Side-chain swaps in a nanobody against a Flavobacterium DUF306 protein

The target was a DUF306 domain-containing protein from Flavobacterium, or possibly one domain of it: MTETPTQNINRVWMLVEFKDYKKEFFVEKKAFLDMTNSERASSKMGCNNLSFSYSINDSKSIQFSQGIATRMYCDDAMKLENDFLNEIPSIKNYKVEGHFLTLTSSNGEKMVFVAQDWD

The starting binder was a nanobody (VHH) of 119 residues: QVQLQESGGGLVQPGGSLRLSCAASGFTLSDYGMYWVRQAPEKGLEWVSTILSKLDSTYYKDSVKGRFTVSRDNAKNTLYLQMNSLKPEDAAQYYCARVSNYSGETTYRGQGTQVTVSS

A model of the two together, with the target as the first chain:
Amino acid sequence: MTETPTQNINRVWMLVEFKDYKKEFFVEKKAFLDMTNSERASSKMGCNNLSFSYSINDSKSIQFSQGIATRMYCDDAMKLENDFLNEIPSIKNYKVEGHFLTLTSSNGEKMVFVAQDWD
Amino acid sequence: QVQLQESGGGLVQPGGSLRLSCAASGFTLSDYGMYWVRQAPEKGLEWVSTILSKLDSTYYKDSVKGRFTVSRDNAKNTLYLQMNSLKPEDAAQYYCARVSNYSGETTYRGQGTQVTVSS
């Protein structure tokens, strides 16, 4: 049975795939999504501190709030941050596959993360 | 019942190539994240490569990037690892593993296939 939400999602997740950005950019910005709290998530895509509430509805369904961000401007990271903030409220599904998290939006867009604490 | 059977190992010289196969039965390969892992004598299991379910996104340990390619053939329900430019440090018993979507731990692996790299 897959009725119980997995506790493996409660990790810090480093972004490795999103839209057409190169992975090296995510590494440079240390782009992450912190889901260690079961109801609140925080993130930084290289500029502002971002926060969300989220809920896991079953073994594959997830919902995030619209994000709240600090008010800094960063020339080279604002596009990624804006893309992330625009996408996160439309996420509807998650899947944890080992140390990888895939978030999928209602229109089929995906974000893939790797666990920070892997090894 | 779920079974994984690795094959294709052998003895090669440094710089050589091998293609490993992992035949799966009892489940549909494309529904699960799959890992290649390896174990050298007196060492722990080391992650080598991941292919995610359905989306075919692939990820590699840094030391094998550009040399190894993971793929699958859904019609044959078989996972592959193409290993090029083999080095002595690649010598190990190689296993394919189905990763639990629920807990993040590997659930099943086969018996493994031995790769030996020597001059």

The site lay mainly on the target's strands and adjoining loops. It combined a hydrophobic patch (Val16, Phe100, Val112 and Trp118) with the charged residues Glu17, Lys95, Glu97 and Lys110. Numbering is sequential along each chain and follows no antibody scheme.

Nothing was measured in a lab, and all structures and effects were computed predictions. Each mutant was made from and compared with the reference, meaning the best design up to that point.

Ser53Thr changed a CDR2 residue that hydrogen-bonded to target Lys95 and Glu97 through its side chain, and to Glu97 through its backbone. The mutant ranked lower than the start. It could not be placed on the target with confidence. Threonine keeps the hydroxyl, so its extra methyl group may have crowded this polar spot.

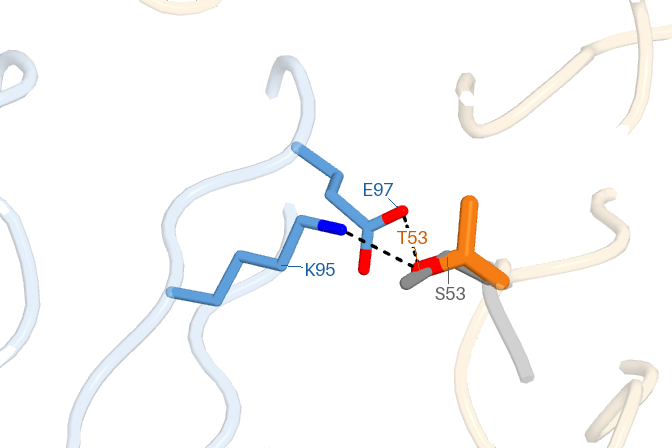
Ser53Thr is shown with the old side chain in gray, the new one in orange, and target Lys95 and Glu97 in blue. The close-ups each come from a single predicted structure, whose polar contacts are dashed; the text counts only contacts that most of the models share.

Tyr59Pro replaced a CDR2 side chain that lay against target Val16, Phe100 and Val112 and hydrogen-bonded to Glu17. The predicted effect was negative. No reliable binding arrangement emerged, probably because proline cannot cover the hydrophobic patch as an aromatic ring does.

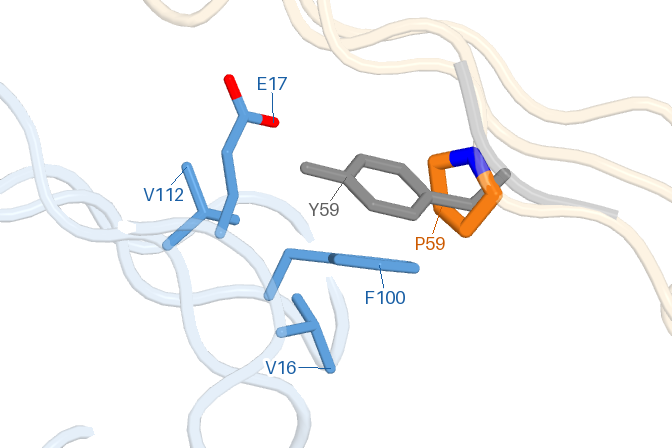
Tyr59Pro is laid onto the reference pose beside target Val16, Glu17, Phe100 and Val112.

Lys54Ile altered a CDR2 residue with no consistent target contact. This mutant ranked higher and became the reference. Ile54 rested against target Lys95 and Thr102, while binder Asn101 gained contact with target Val96 and binder Ser103 lost its backbone hydrogen bond to target Asn8. Isoleucine likely suited the nonpolar parts of its neighbors, and the swap also removed a positive charge near target lysines.

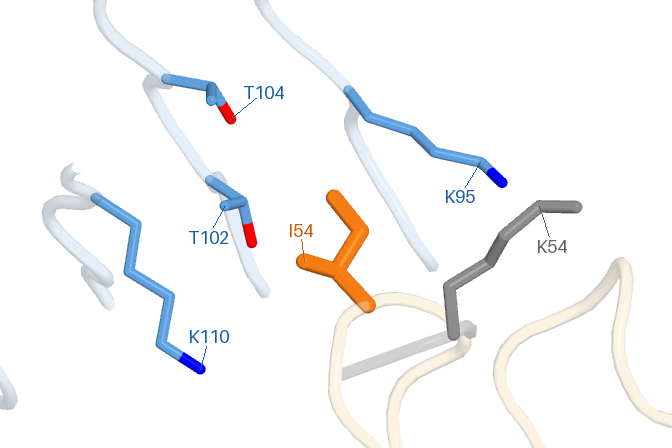
Lys54Ile appears with target Lys95, Thr102, Thr104 and Lys110.

Tyr59Met put a flexible hydrophobic chain in place of the tyrosine that touched target Val16, Glu17, Phe100 and Val112. It ranked far lower. The binder's placement was uncertain, but the result suggested that hydrophobicity alone could not substitute for a broad, flat ring.

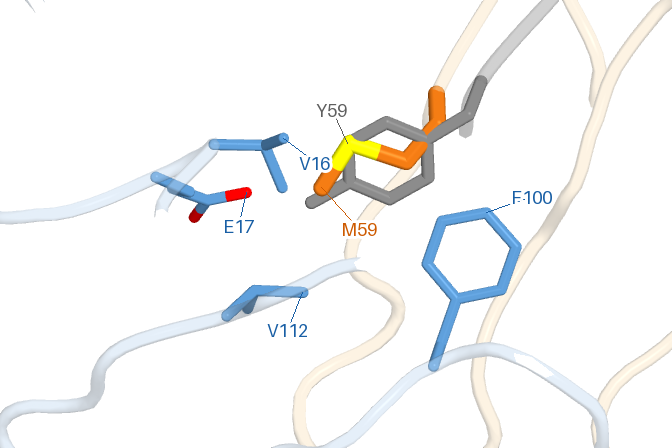
Target Val16, Glu17, Phe100 and Val112 are drawn around Tyr59Met.

Gly104Tyr added a large side chain in CDR3, where the glycine backbone hydrogen-bonded to target His99. The swap had a negative predicted effect. Tyr104 only grazed His99, and binder Tyr35 and Asn101 lost contact with target Trp118 and Val96, respectively. The loop may have needed glycine's small size or backbone freedom to lie close to the target.

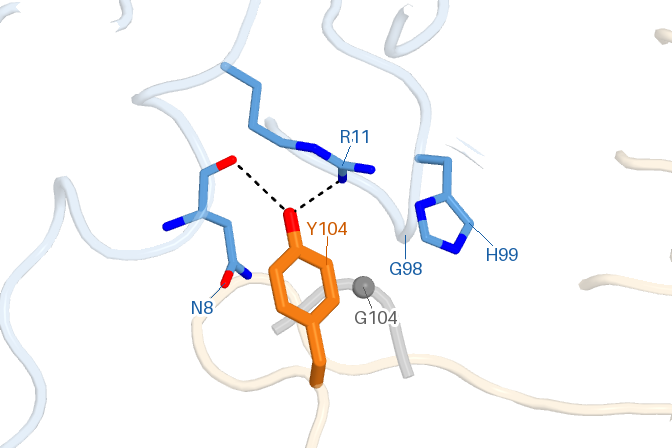
Gly104Tyr is shown with target Asn8, Arg11, Gly98 and His99, with the old binder laid onto the new pose.

Tyr32Lys exchanged a CDR1 ring that just brushed target Glu97. The predicted effect was strongly negative, and the complex could not be modelled confidently. So light a contact did not explain the drop, though the tyrosine may have supported the shape of the binder's own loops.

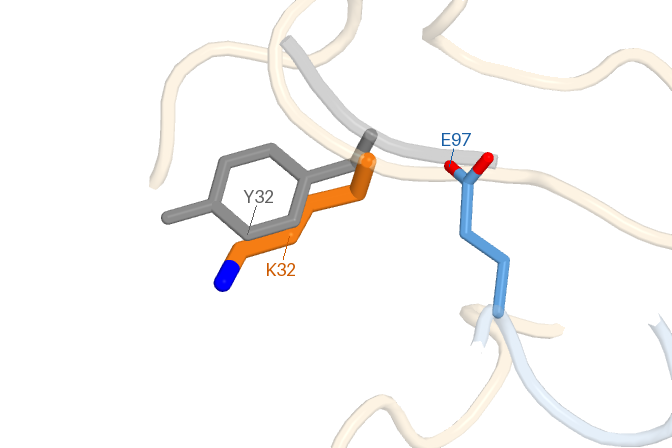
Tyr32Lys is drawn next to target Glu97.

Tyr35Thr shortened a CDR1 side chain that hydrogen-bonded to the backbone of target His99 and leaned on Phe100 and Trp118. The ranking was essentially unchanged, and the reference kept its tyrosine. Thr35 made no lasting target contact, and binder Val99 lost touch with target Gly98. The contacts did not show why these losses were tolerated.

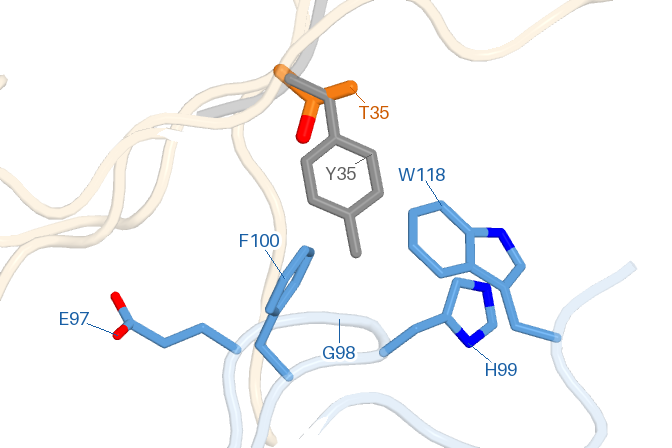
Tyr35Thr appears with target Glu97, Gly98, His99, Phe100 and Trp118.

Asn101Arg replaced a CDR3 residue that touched target Gln7 and Val96 and shared a backbone-to-backbone hydrogen bond with Asn8. The mutant ranked lower. Arg101 kept only a faint contact with Val96, and binder Asp31 lost its backbone hydrogen bond to target Lys95. The long, charged side chain probably fitted poorly where the compact amide had sat.

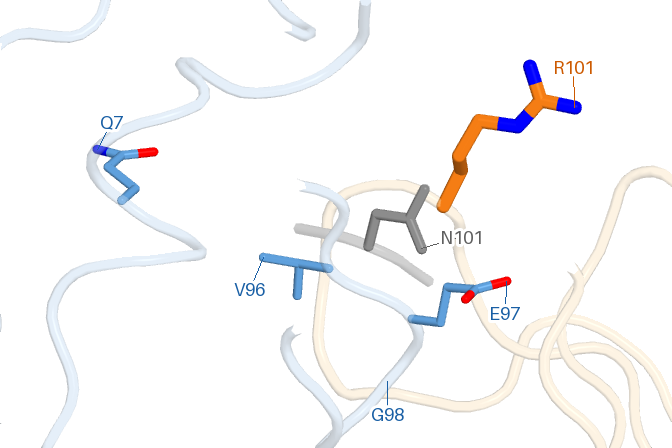
Asn101Arg is shown among target Gln7, Val96, Glu97 and Gly98.

Thr50Met lengthened a CDR2 side chain that sat against target Phe100. Its predicted effect was negative. Met50 reached Glu97 as well as Phe100, but binder Tyr35 came off Phe100, binder Asn101 came off target Val96, and binder Gly104 lost its hydrogen bond to target His99. The added bulk seemed to gain contact at the expense of other residues.

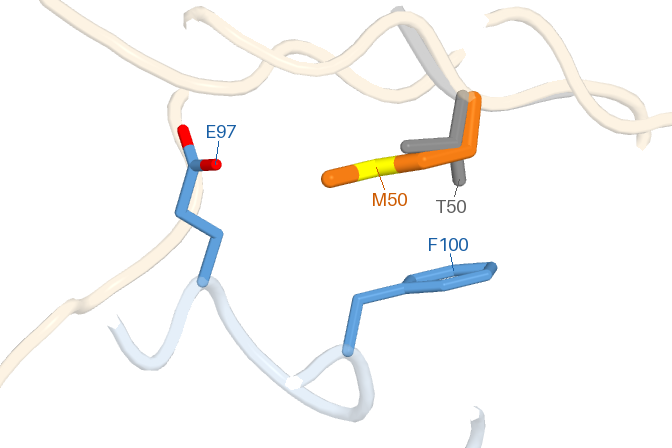
Target Glu97 and Phe100 are drawn beside Thr50Met.

Gly33Asn introduced a side chain where the CDR1 backbone hydrogen-bonded to target Glu97. This mutant ranked far lower and had no dependable pose. A plausible reason was that the backbone's close approach to Glu97 left little room for a side chain.

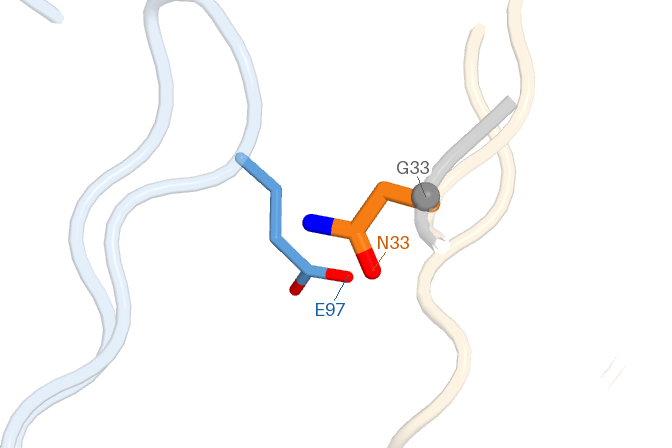
Gly33Asn is laid onto the reference pose next to target Glu97.

Leu55Gly removed a CDR2 side chain that rested on target Lys110. The predicted effect was positive, and the swap joined Lys54Ile in the reference. Gly55 hardly touched Lys110, but the backbone of binder Ile54 now hydrogen-bonded to that lysine, and binder Ser57 recovered a hydrogen bond to target Glu17 seen in the starting design. Glycine may have let the loop settle into a better position for these bonds.

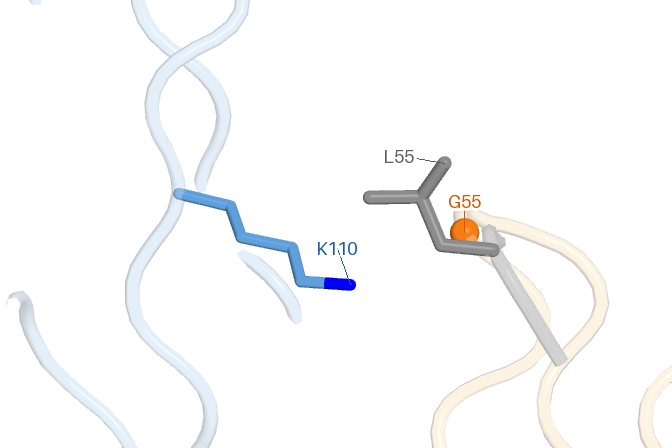
Leu55Gly appears with target Lys110.

Thr107Asp placed a negative charge at a CDR3 position with no stable target contact. It ranked higher and was carried forward. Asp107 made no stable contact either, but binder Asn101 gained a hydrogen bond to target Lys95, and binder Gly104 bonded backbone to backbone with target Gly98, which binder Val99 no longer touched. The benefit was presumably indirect, through loop shape or overall charge.

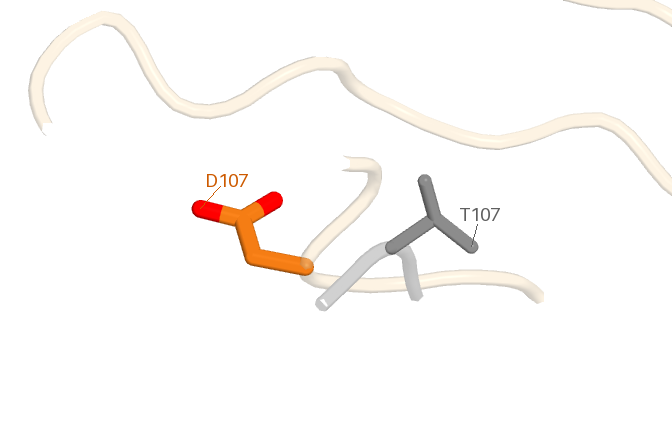
Thr107Asp is shown with no target residue close enough to be drawn.

Tyr102Glu changed a CDR3 residue that lay against target Thr6 and hydrogen-bonded to it through the backbone. The mutant ranked higher and became the reference. Glu102 only skimmed target Pro5, Thr6 and Gln7, and binder Asn101 lost a backbone hydrogen bond to Gln7. These thinner contacts did not account for the gain.

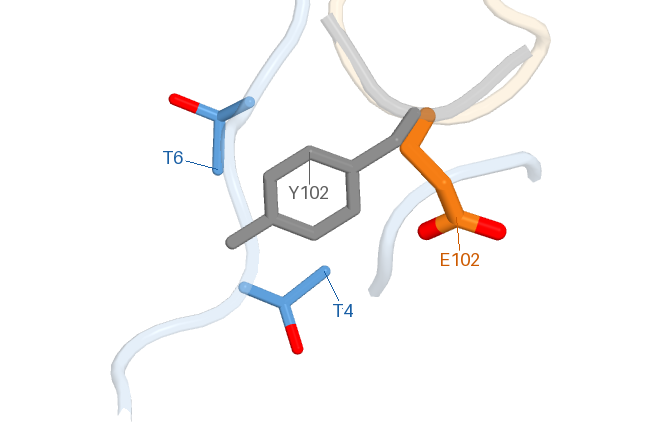
Tyr102Glu is drawn with target Thr4 and Thr6.

Gly104Pro replaced the CDR3 glycine whose backbone now paired with that of target Gly98. The predicted effect was large and negative. Pro104 touched Gly98 without the hydrogen bond, and binder Asn101 lost its bond to target Lys95 while gaining a backbone bond to target Asn8. Proline is rigid and has no amide hydrogen to donate. Together with the tyrosine result, this pointed to a need for a small, flexible residue with an accessible backbone.

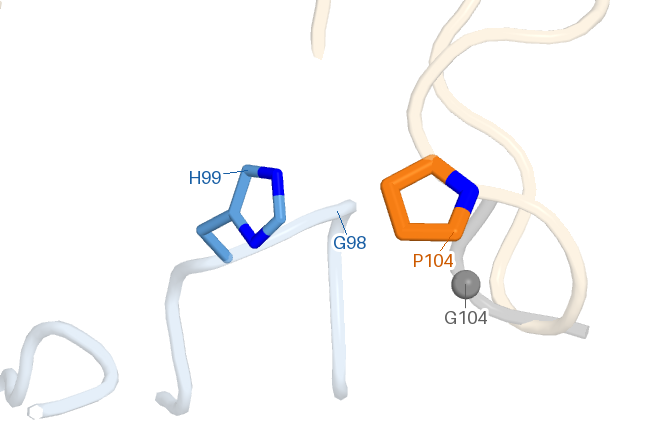
Gly104Pro appears with target Gly98 and His99, with the old binder laid onto the new pose.

Tyr59Val put a short, branched side chain where tyrosine spanned target Val16, Phe100 and Val112 and bonded to Glu17. It ranked far lower. Val59 reached only Phe100, and was probably too small to cover the patch. Binder Lys65 was no longer near the like charge of target Lys23, but any relief from that did not make up the loss.

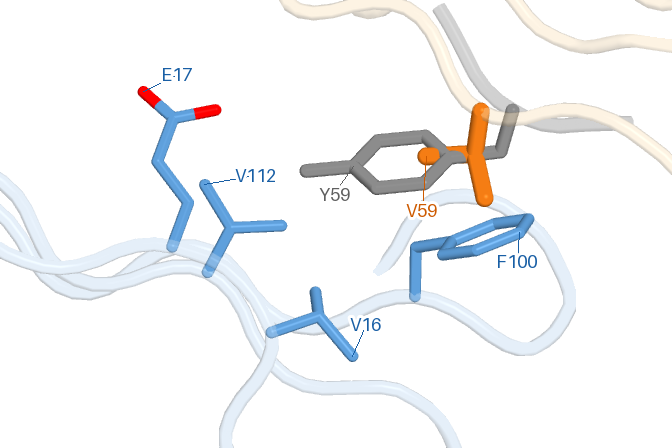
Tyr59Val is shown with target Val16, Glu17, Phe100 and Val112.

Tyr59Phe removed just the hydroxyl that linked the same tyrosine to target Glu17. The predicted effect was about neutral, so tyrosine stayed in the reference. Phe59 lacked the hydrogen bond but still covered target Val16, Phe100 and Val112, although binder Leu52 lost contact with Val112. Set beside proline, methionine and valine, this implied that the aromatic ring mattered much more than the hydroxyl.

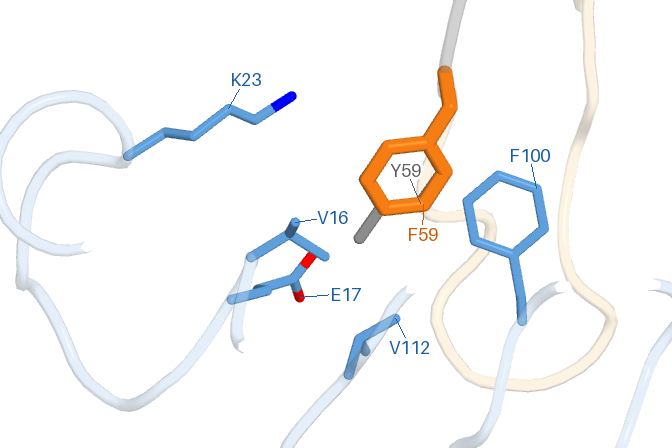
Target Val16, Glu17, Lys23, Phe100 and Val112 are drawn around Tyr59Phe.

The best design carried Lys54Ile, Leu55Gly, Tyr102Glu and Thr107Asp. It ranked far higher than the start and had a confidently predicted interface. Its sequence was: QVQLQESGGGLVQPGGSLRLSCAASGFTLSDYGMYWVRQAPEKGLEWVSTILSIGDSTYYKDSVKGRFTVSRDNAKNTLYLQMNSLKPEDAAQYYCARVSNESGETDYRGQGTQVTVSS

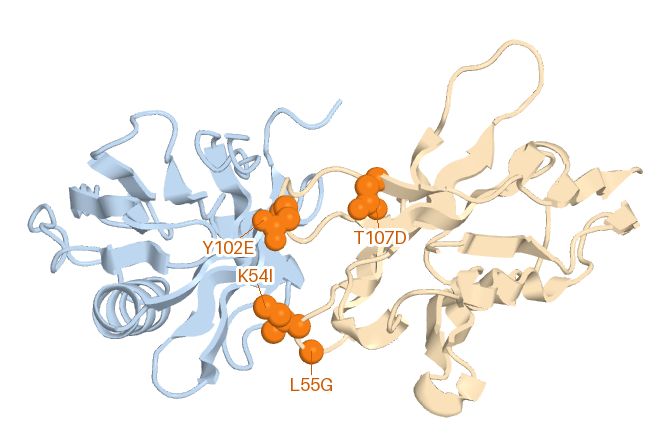
The whole final complex is shown with the target in pale blue, the binder in pale orange, and the side chains that differ from the start as orange spheres.

Overall, the predictions favored a binder that covered the hydrophobic patch around target Phe100 and hydrogen-bonded to the charged residues nearby. CDR2 carried much of this interface. It did best with an aromatic ring at 59, serine at 53 for target Lys95 and Glu97, nonpolar isoleucine at 54, glycine at 55 and compact threonine at 50. Binder Trp47 and Leu52 also lay on the patch, and binder Ser57 bonded to target Glu17 and Lys110, though none of these was varied.

Elsewhere in the binder, the predictions favored glycine at 33 and 104, where the backbone met target Glu97 and Gly98, along with tyrosine at 32 and asparagine at 101. Acidic residues were preferred at 102 and 107 despite little or no direct contact, and position 35 accepted tyrosine or threonine. The predictions weighed against a nonaromatic residue at 59, lysine at 32 or 54, arginine at 101, and added bulk at 33, 50, 53 or 104.